The starting design, a 126-residue nanobody, sat against a bacterial RNA polymerase sigma factor, or possibly a single domain of it, mainly through its CDR3 loop. Every structure and every effect on binding described here was computed, not measured.

Target sequence: DDLTLQEALNGFLGMLGEEKRNIFLRRYWYLDSVAEIAKRFGVSQSKVKTTLFRIRKQLREYLRKEGYTV

Starting nanobody, numbered sequentially along the chain: QVQLVESGGGLVQAGGSLRLSCAVSGRSISTFYVGWFRQAPGKEREFVATIIGSSGITLYADSVKGRFTISRDTAKNMVFLQMNSLKIEDTALYYCAVGLLVLRRAAYLDDAYDYWGQGTQVTVSS

Here is the predicted structure of the unmutated complex.
């Protein structure tokens, strides 16, 4: 269900550590480039990319535990 | 797991039309964002169009609005891109992609999509 998935996403974001959540939101909500995020957080662009990849992997694992086929 | 296979690319004269298809297996497209991206040689991959599985809402890059139409057949788990009034600038490798939980506002970003096809080449000649 789309509504249930959006609620699950909100729950997942609430469980992330502050830095990971902020990086996710900068990329996907505020639409910052990887370079802009790297500058903002004082980390390499590679670190930003790796962090976003790990967050998406964690999201898939979270959704699987919540009963979604992902 | 999730596999995407694009088809329908080819060589076409400017002003012509092509219809791209994307067959998705392993997951239903009705609950995901399914989009088309393209990459021309030497350029970064850019957003073309997406369809939101739950609502059927479509989003388009400004450069293709009015010329391209994204559609779907949920029973066959397929997404289509009808490309009309093709321009030389539309020449690119076209990719189909699925985003499991893409925020609507982020649907334009290629790193919001988790599964990608290998692409189908579209070449527009004058």
């Amino acid at each position: 269900d789309d509504l249930t998935l959006q609620e699950a996403l909100n729950g997942f974001l609430g469980m992330l550590g502050e830095e990971k959540r902020n990086i996710f939101l900068r990329r996907y909500w505020y639409l910052d480039s990887v370079a802009e995020i790297a500058k903002r957080f004082g980390v390499s662009q590679s670190k930003v990319k790796t962090t976003l990849f790990r967050i998406r992997k964690q999201l898939r694992e979270y959704l699987r535990k919540e009963g979604y086929t992902v | 797991q999730v596999q995407l296979v694009e088809s329908g690319g080819g060589l076409v004269q400017a002003g012509g039309s092509l219809r791209l298809s994307c067959a998705v297996s392993g997951r239903s497209i009705s609950t995901f964002y399914v989009g088309w991206f393209r990459q021309a040689p030497g350029k970064e991959r850019e957003f073309v169009a997406t369809i939101i599985g739950s609502s059927g809402i479509t989003l388009y890059a400004d450069s293709v609005k009015g010329r391209f139409t994204i559609s779907r057949d949920t029973a066959k788990n397929m997404v289509f891109l009808q490309m009309n009034s093709l321009k030389i600038e539309d020449t690119a490798l076209y990719y189909c992609a699925v985003g499991l939980l893409v925020l609507r506002r982020a649907a334009y970003l290629d790193d919001a999509y988790d599964y990608w096809g290998q692409g189908t080449q579209v070449t527009v000649s004058s």

In CDR3, Leu100, Leu101 and Leu103 lay against a largely hydrophobic, mostly helical surface of the target, while Asp111 and Asp114 paired with target arginines. CDR1 reached the target's C-terminal tail, and CDR2 touched its N-terminus.

The first design swapped Ser54 to Tyr in CDR2 and Asp111 to Trp. Ser54 had hydrogen-bonded to target Asp2. Asp111 had formed a salt bridge with target Arg27 and lain against target Tyr28, to which its backbone was hydrogen-bonded. In the prediction, the pair appeared to impair binding. No reliable placement emerged, perhaps because a bulky, neutral indole could not replace a carboxylate beside arginine.

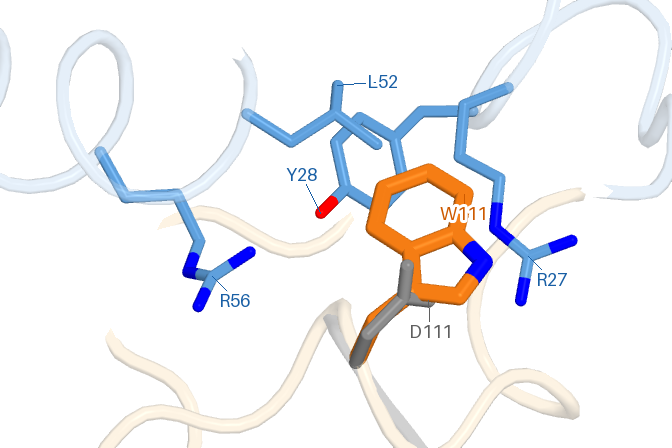
Asp111 to Trp, overlaid on the earlier pose near target Arg27, Tyr28 and Arg56, with the old side chain gray, the new one orange and target residues blue. Here and below, any dashes link polar atoms that lie close in one sampled model; the discussion ignores those that don't recur across predictions.

Again from the start, Leu109 to Asp was combined with Asp111 to Ile. Both CDR3 residues had contacted target Arg27 and Tyr28. With these swaps applied, predicted binding was reduced. The pose became uncertain, suggesting that a nearby acid could not stand in for Asp111, or that it suited the leucine's packing site poorly.

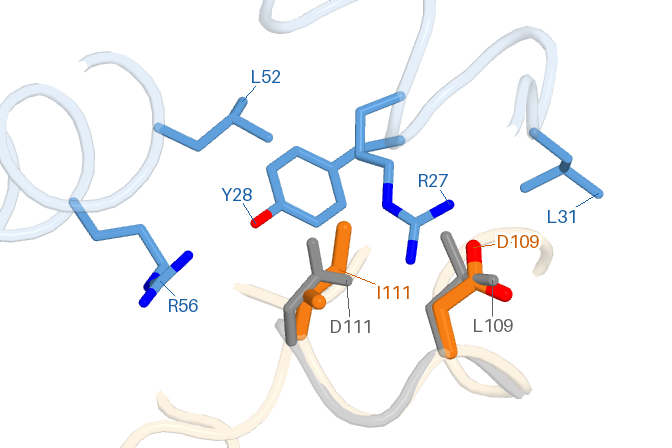
Leu109 to Asp and Asp111 to Ile, overlaid on the earlier pose near target Arg27 and Tyr28.

The next design paired Ser54 to Lys, at the contact with target Asp2, with Leu103 to Val, where the leucine had rested on target Leu9, Tyr28 and Trp29. These swaps were expected to leave affinity roughly intact, and were not kept. Lys54 found no stable partner, Val103 reached only Trp29, and binder Arg105 lost its hydrogen bond to the Trp29 backbone. The lost contacts apparently mattered little.

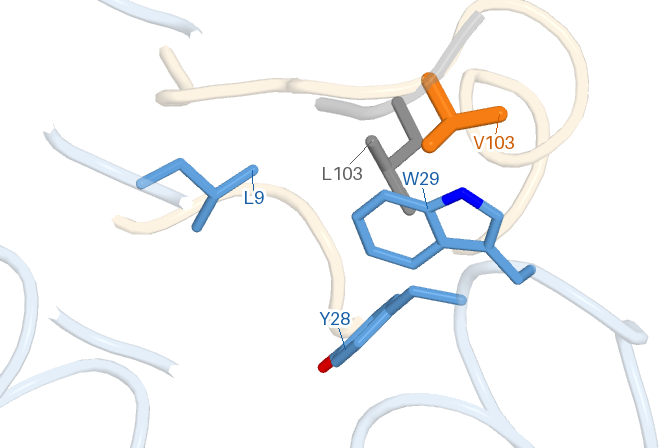
Leu103 to Val, beside target Leu9, Tyr28 and Trp29.

Asp111 to Asn was then tried with Asp114 to Glu. The aspartates had formed salt bridges, the first with target Arg27 and the second with target Arg56 and Arg60. According to the model, the pair likely diminished binding. The nanobody could not be placed with confidence, and either the lost charge or the longer acid may have disturbed the pairing.

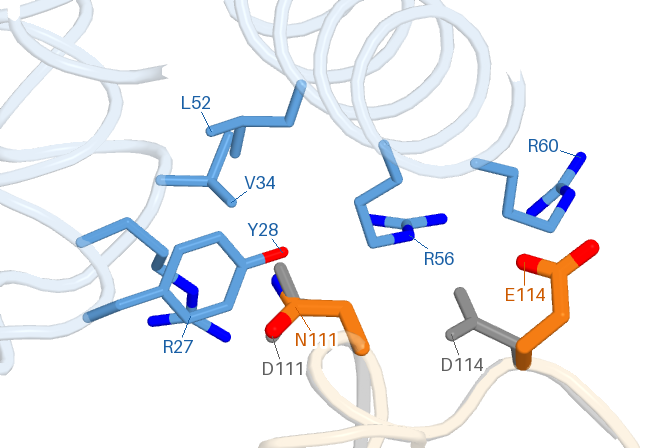
Asp111 to Asn and Asp114 to Glu, overlaid on the earlier pose near target Arg27, Arg56 and Arg60.

Gly26 to Ser, at a CDR1 position with no lasting target contact, came with Leu103 to Arg, at the patch of target Leu9, Tyr28 and Trp29. There was reason to expect stronger binding, and this design became the running best. Ser26 remained out of contact and Arg103 touched only Trp29. Binder Arg27 lost its packing and hydrogen bond with target Val70, and Arg105 its hydrogen bond to Trp29. The contacts did not explain the gain.

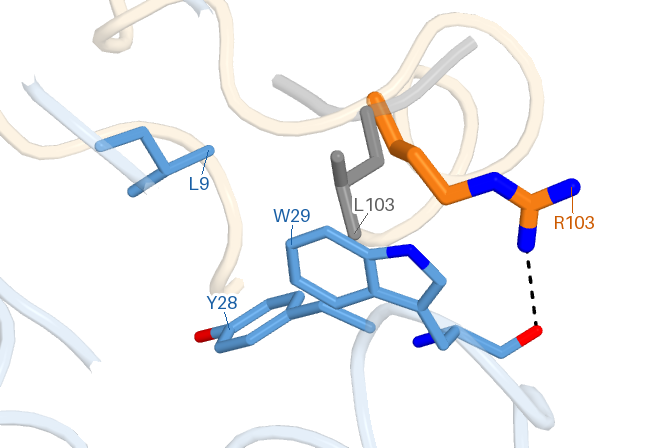
Leu103 to Arg, beside target Leu9, Tyr28 and Trp29.

On this background, Leu109 to Asp was joined by Asp111 to Gln. Leu109 had lain against target Arg27 and Tyr28, while Asp111 had paired with that arginine and made backbone hydrogen bonds to target Tyr28 and Arg56. The swaps appeared to impair predicted binding severely. No dependable pose was found; glutamine, though polar, presumably could not supply the missing ionic attraction.

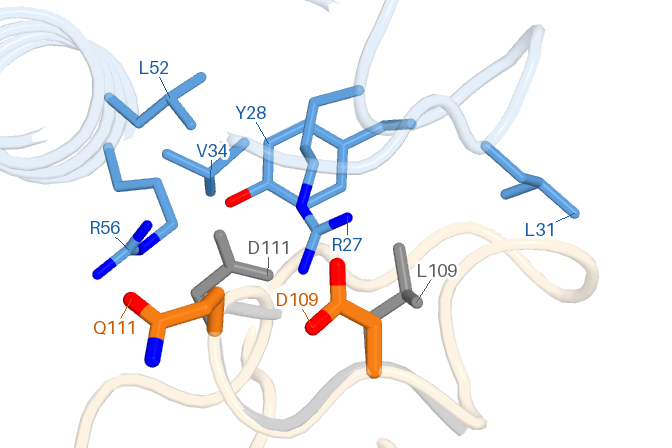
Leu109 to Asp and Asp111 to Gln, overlaid on the earlier pose near target Arg27, Tyr28 and Arg56.

Another design swapped Asp111 to Asn and Asp114 to Asn, at the salt bridges with target Arg27, Arg56 and Arg60. With both applied, modelled binding was greatly reduced. The placement was again unreliable. Because asparagine is nearly the same size as aspartate, the result pointed to charge at one or both positions.

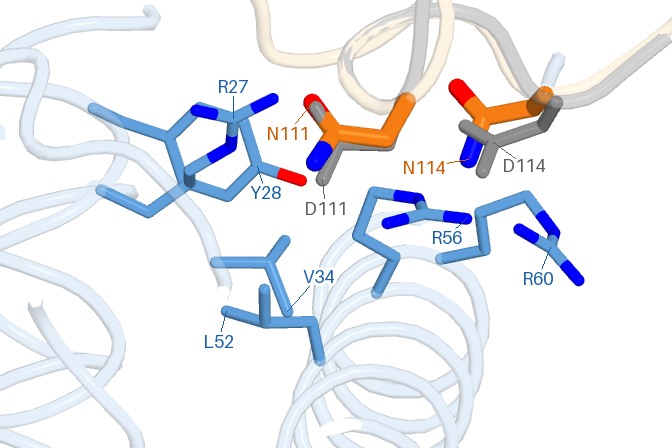
Asp111 to Asn and Asp114 to Asn, overlaid on the earlier pose near target Arg27, Arg56 and Arg60.

Arg103 to Leu was tested alone, at a residue that had touched only target Trp29. This reversion was expected to raise affinity, and it gave the new running best. Leu103 lay against both Tyr28 and Trp29, and binder Arg105 regained its packing and hydrogen bond with Trp29. Leucine probably suited the aromatic patch better than a charged chain. Only Ser26 now differed from the start, so the net gain belonged to it, possibly through an effect on CDR1 shape.

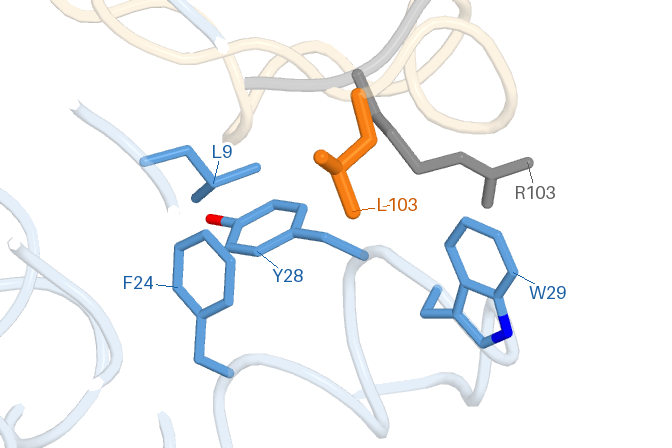
Arg103 to Leu, beside target Phe24, Tyr28 and Trp29.

In CDR1, binder Arg27 to Tyr was combined with Phe32 to Val. The arginine had by then no persistent contact, whereas Phe32 had nestled among target Leu5, Leu63, Tyr68 and Val70. The model indicated that the pair likely diminished binding sharply. Tyr27 reached target Thr69, but Val32 only grazed Leu5. Valine may have been too short for this hydrophobic site, although the tyrosine could have contributed.

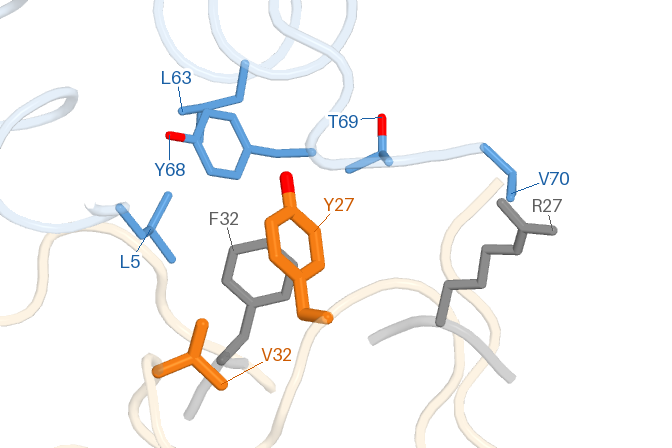
Binder Arg27 to Tyr and Phe32 to Val, near target Leu5, Leu63, Tyr68, Thr69 and Val70.

Leu109 to Phe was next paired with Asp111 to Asn. Both original residues had rested on target Tyr28, with Asp111 also bridging to target Arg27. There was reason to expect much weaker binding. No trustworthy pose resulted, as with every earlier replacement of Asp111, so the missing charge was a plausible cause, though the larger ring was not tested separately.

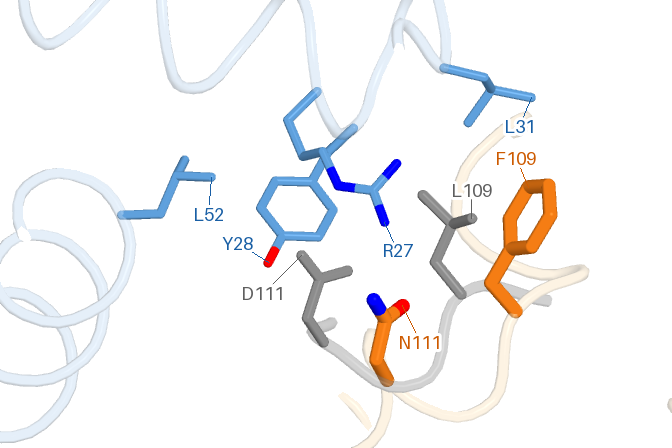
Leu109 to Phe and Asp111 to Asn, near target Arg27, Tyr28 and Leu31.

The following design swapped Leu101 to Asn and Ala106 to Pro in CDR3. Leu101 had sat among target Leu9, Phe12, Phe24 and Leu59, its backbone hydrogen-bonded to target Arg56, and Ala106 had touched target Tyr28. These swaps appeared to impair computed binding badly. The pose was left unresolved. An amide would be costly to bury in so nonpolar a site, and proline may have distorted the loop.

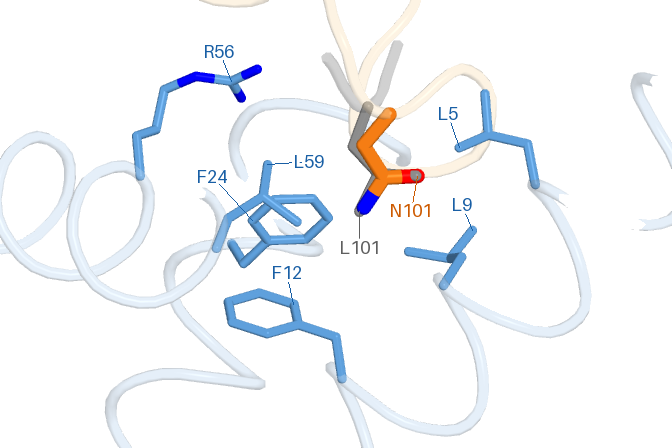
Leu101 to Asn, overlaid on the earlier pose near target Leu9, Phe12, Phe24 and Leu59.

Ser28 to Thr in CDR1 was combined with Arg105 to Tyr in CDR3. The serine had made no regular contact, while the arginine had lain on target Trp29 and hydrogen-bonded to its backbone. With these swaps applied, predicted binding was enhanced, and both entered the running best. Thr28 stayed clear of the target, and Tyr105 rested on Trp29 without the hydrogen bond. Binder Leu100, Val102 and Leu103 gained contact with target Leu59, Leu5 and Phe24 respectively, while Leu101 left Leu9 and Leu59. Aromatic packing may have helped reseat the loop, though neither swap was isolated.

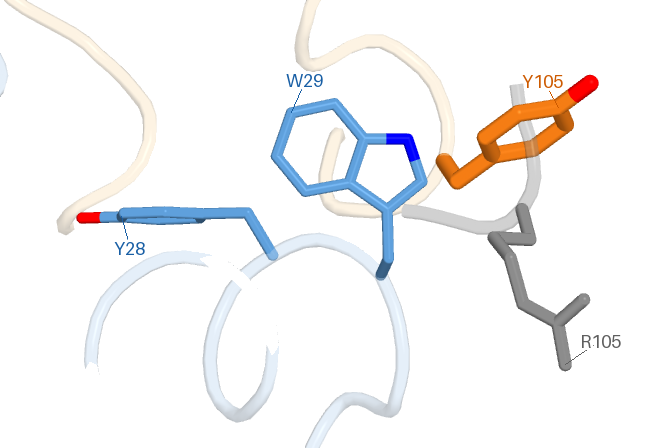
Arg105 to Tyr, beside target Tyr28 and Trp29.

Tyr113 to Val altered a CDR3 residue that had only brushed target Arg56. It was expected to leave affinity about the same, and was not adopted. Val113 hydrogen-bonded to Arg56 through its backbone, while Tyr105 lost contact with target Trp29. The ring at position 113 seemed to contribute little.

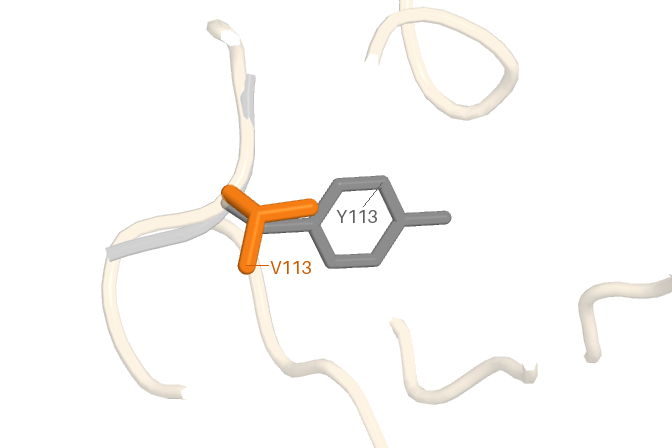
Tyr113 to Val, with no target residue near enough to be drawn.

Phe32 to Leu was tried with Tyr108 to His. Phe32 in CDR1 had by this stage touched only target Val70, and Tyr108 in CDR3 had lain against target Leu31. From the model's account, the pair likely enhanced binding, and it was carried into the running best. Each new residue kept its predecessor's partner. Somewhat smaller side chains may have fitted these target loops more easily, but the contacts revealed no clear cause.

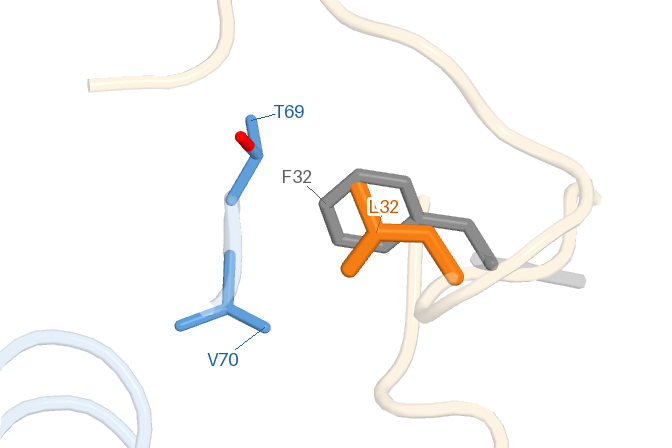
Phe32 to Leu, beside target Thr69 and Val70.

Thr31 to Asn was a lone swap in CDR1, where the threonine had pressed against target Tyr68 and Val70 and hydrogen-bonded to the backbone of target Thr69. There was reason to expect far weaker binding. Asn31 kept the hydrogen bond but lost the packing, which suggested that threonine's branched shape and methyl group were important for holding the tail.

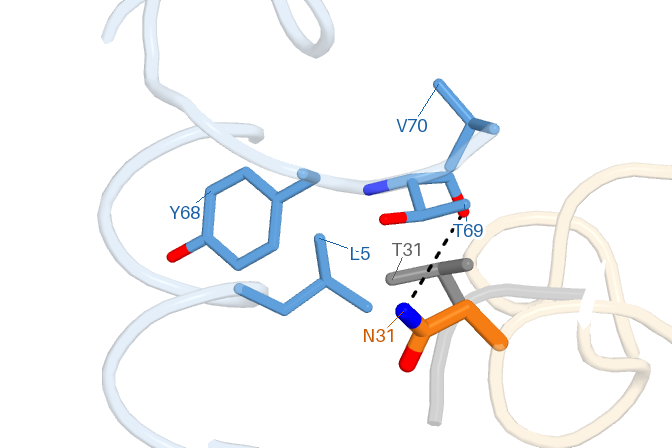
Thr31 to Asn, beside target Tyr68, Thr69 and Val70.

Ala112 to Val was combined with Asp114 to Ser in CDR3. Ala112 had touched target Tyr28, and Asp114 had paired with target Arg56 and Arg60. The swaps appeared to impair predicted binding heavily. The nanobody took up a different pose, in which Val112 met Tyr28 and Trp29 and Ser114 had no steady partner. Lost salt bridges, added bulk or both may have displaced it.

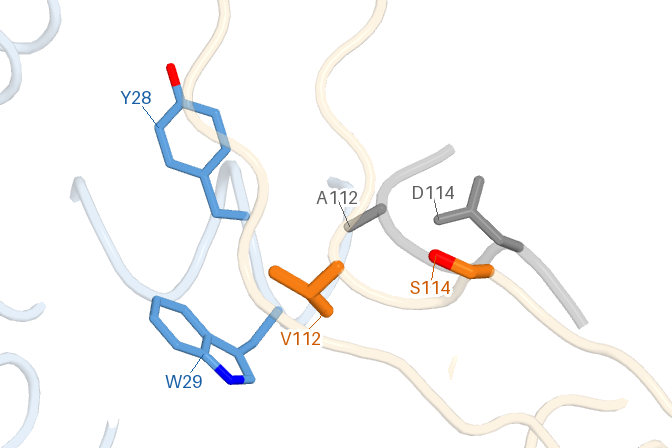
Ala112 to Val and Asp114 to Ser near target Tyr28 and Trp29, with the old binder overlaid on the new pose.

The best design overall carried Gly26 to Ser, Ser28 to Thr, Phe32 to Leu, Arg105 to Tyr and Tyr108 to His. It was predicted to bind far better than the start, with a confidently modelled interface.

Final sequence: QVQLVESGGGLVQAGGSLRLSCAVSSRTISTLYVGWFRQAPGKEREFVATIIGSSGITLYADSVKGRFTISRDTAKNMVFLQMNSLKIEDTALYYCAVGLLVLRYAAHLDDAYDYWGQGTQVTVSS

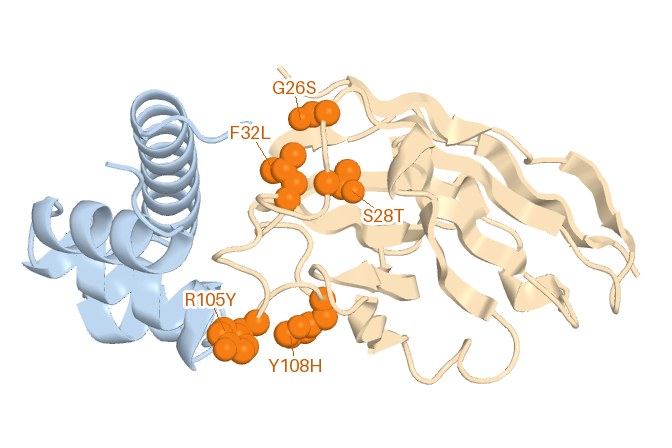
The final complex, with the target pale blue, the binder pale orange and side chains that differ from the start as orange spheres.

For this target, the predictions favored aspartates at binder positions 111 and 114, facing target Arg27, Arg56 and Arg60. Every design that replaced either fared worse, although none did so in isolation. They also favored nonpolar side chains at 100 to 103 against the target's helices, with leucine preferred over arginine at 103. Around target Tyr28, Trp29 and Leu31, the preferred design placed tyrosine at 105, histidine at 108 and alanines at 106 and 112, with Leu109 against target Arg27. At the target's tail, the predictions favored Thr31, which combined packing with a hydrogen bond, and accepted leucine or phenylalanine at 32. Ser26 helped without a lasting contact, while positions 54 and 113 seemed tolerant of some change. The predictions argued against asparagine at 31 and, less directly because the swaps were paired, against neutralizing the aspartates, putting polar groups at 101 or 109, or shortening 32 to valine.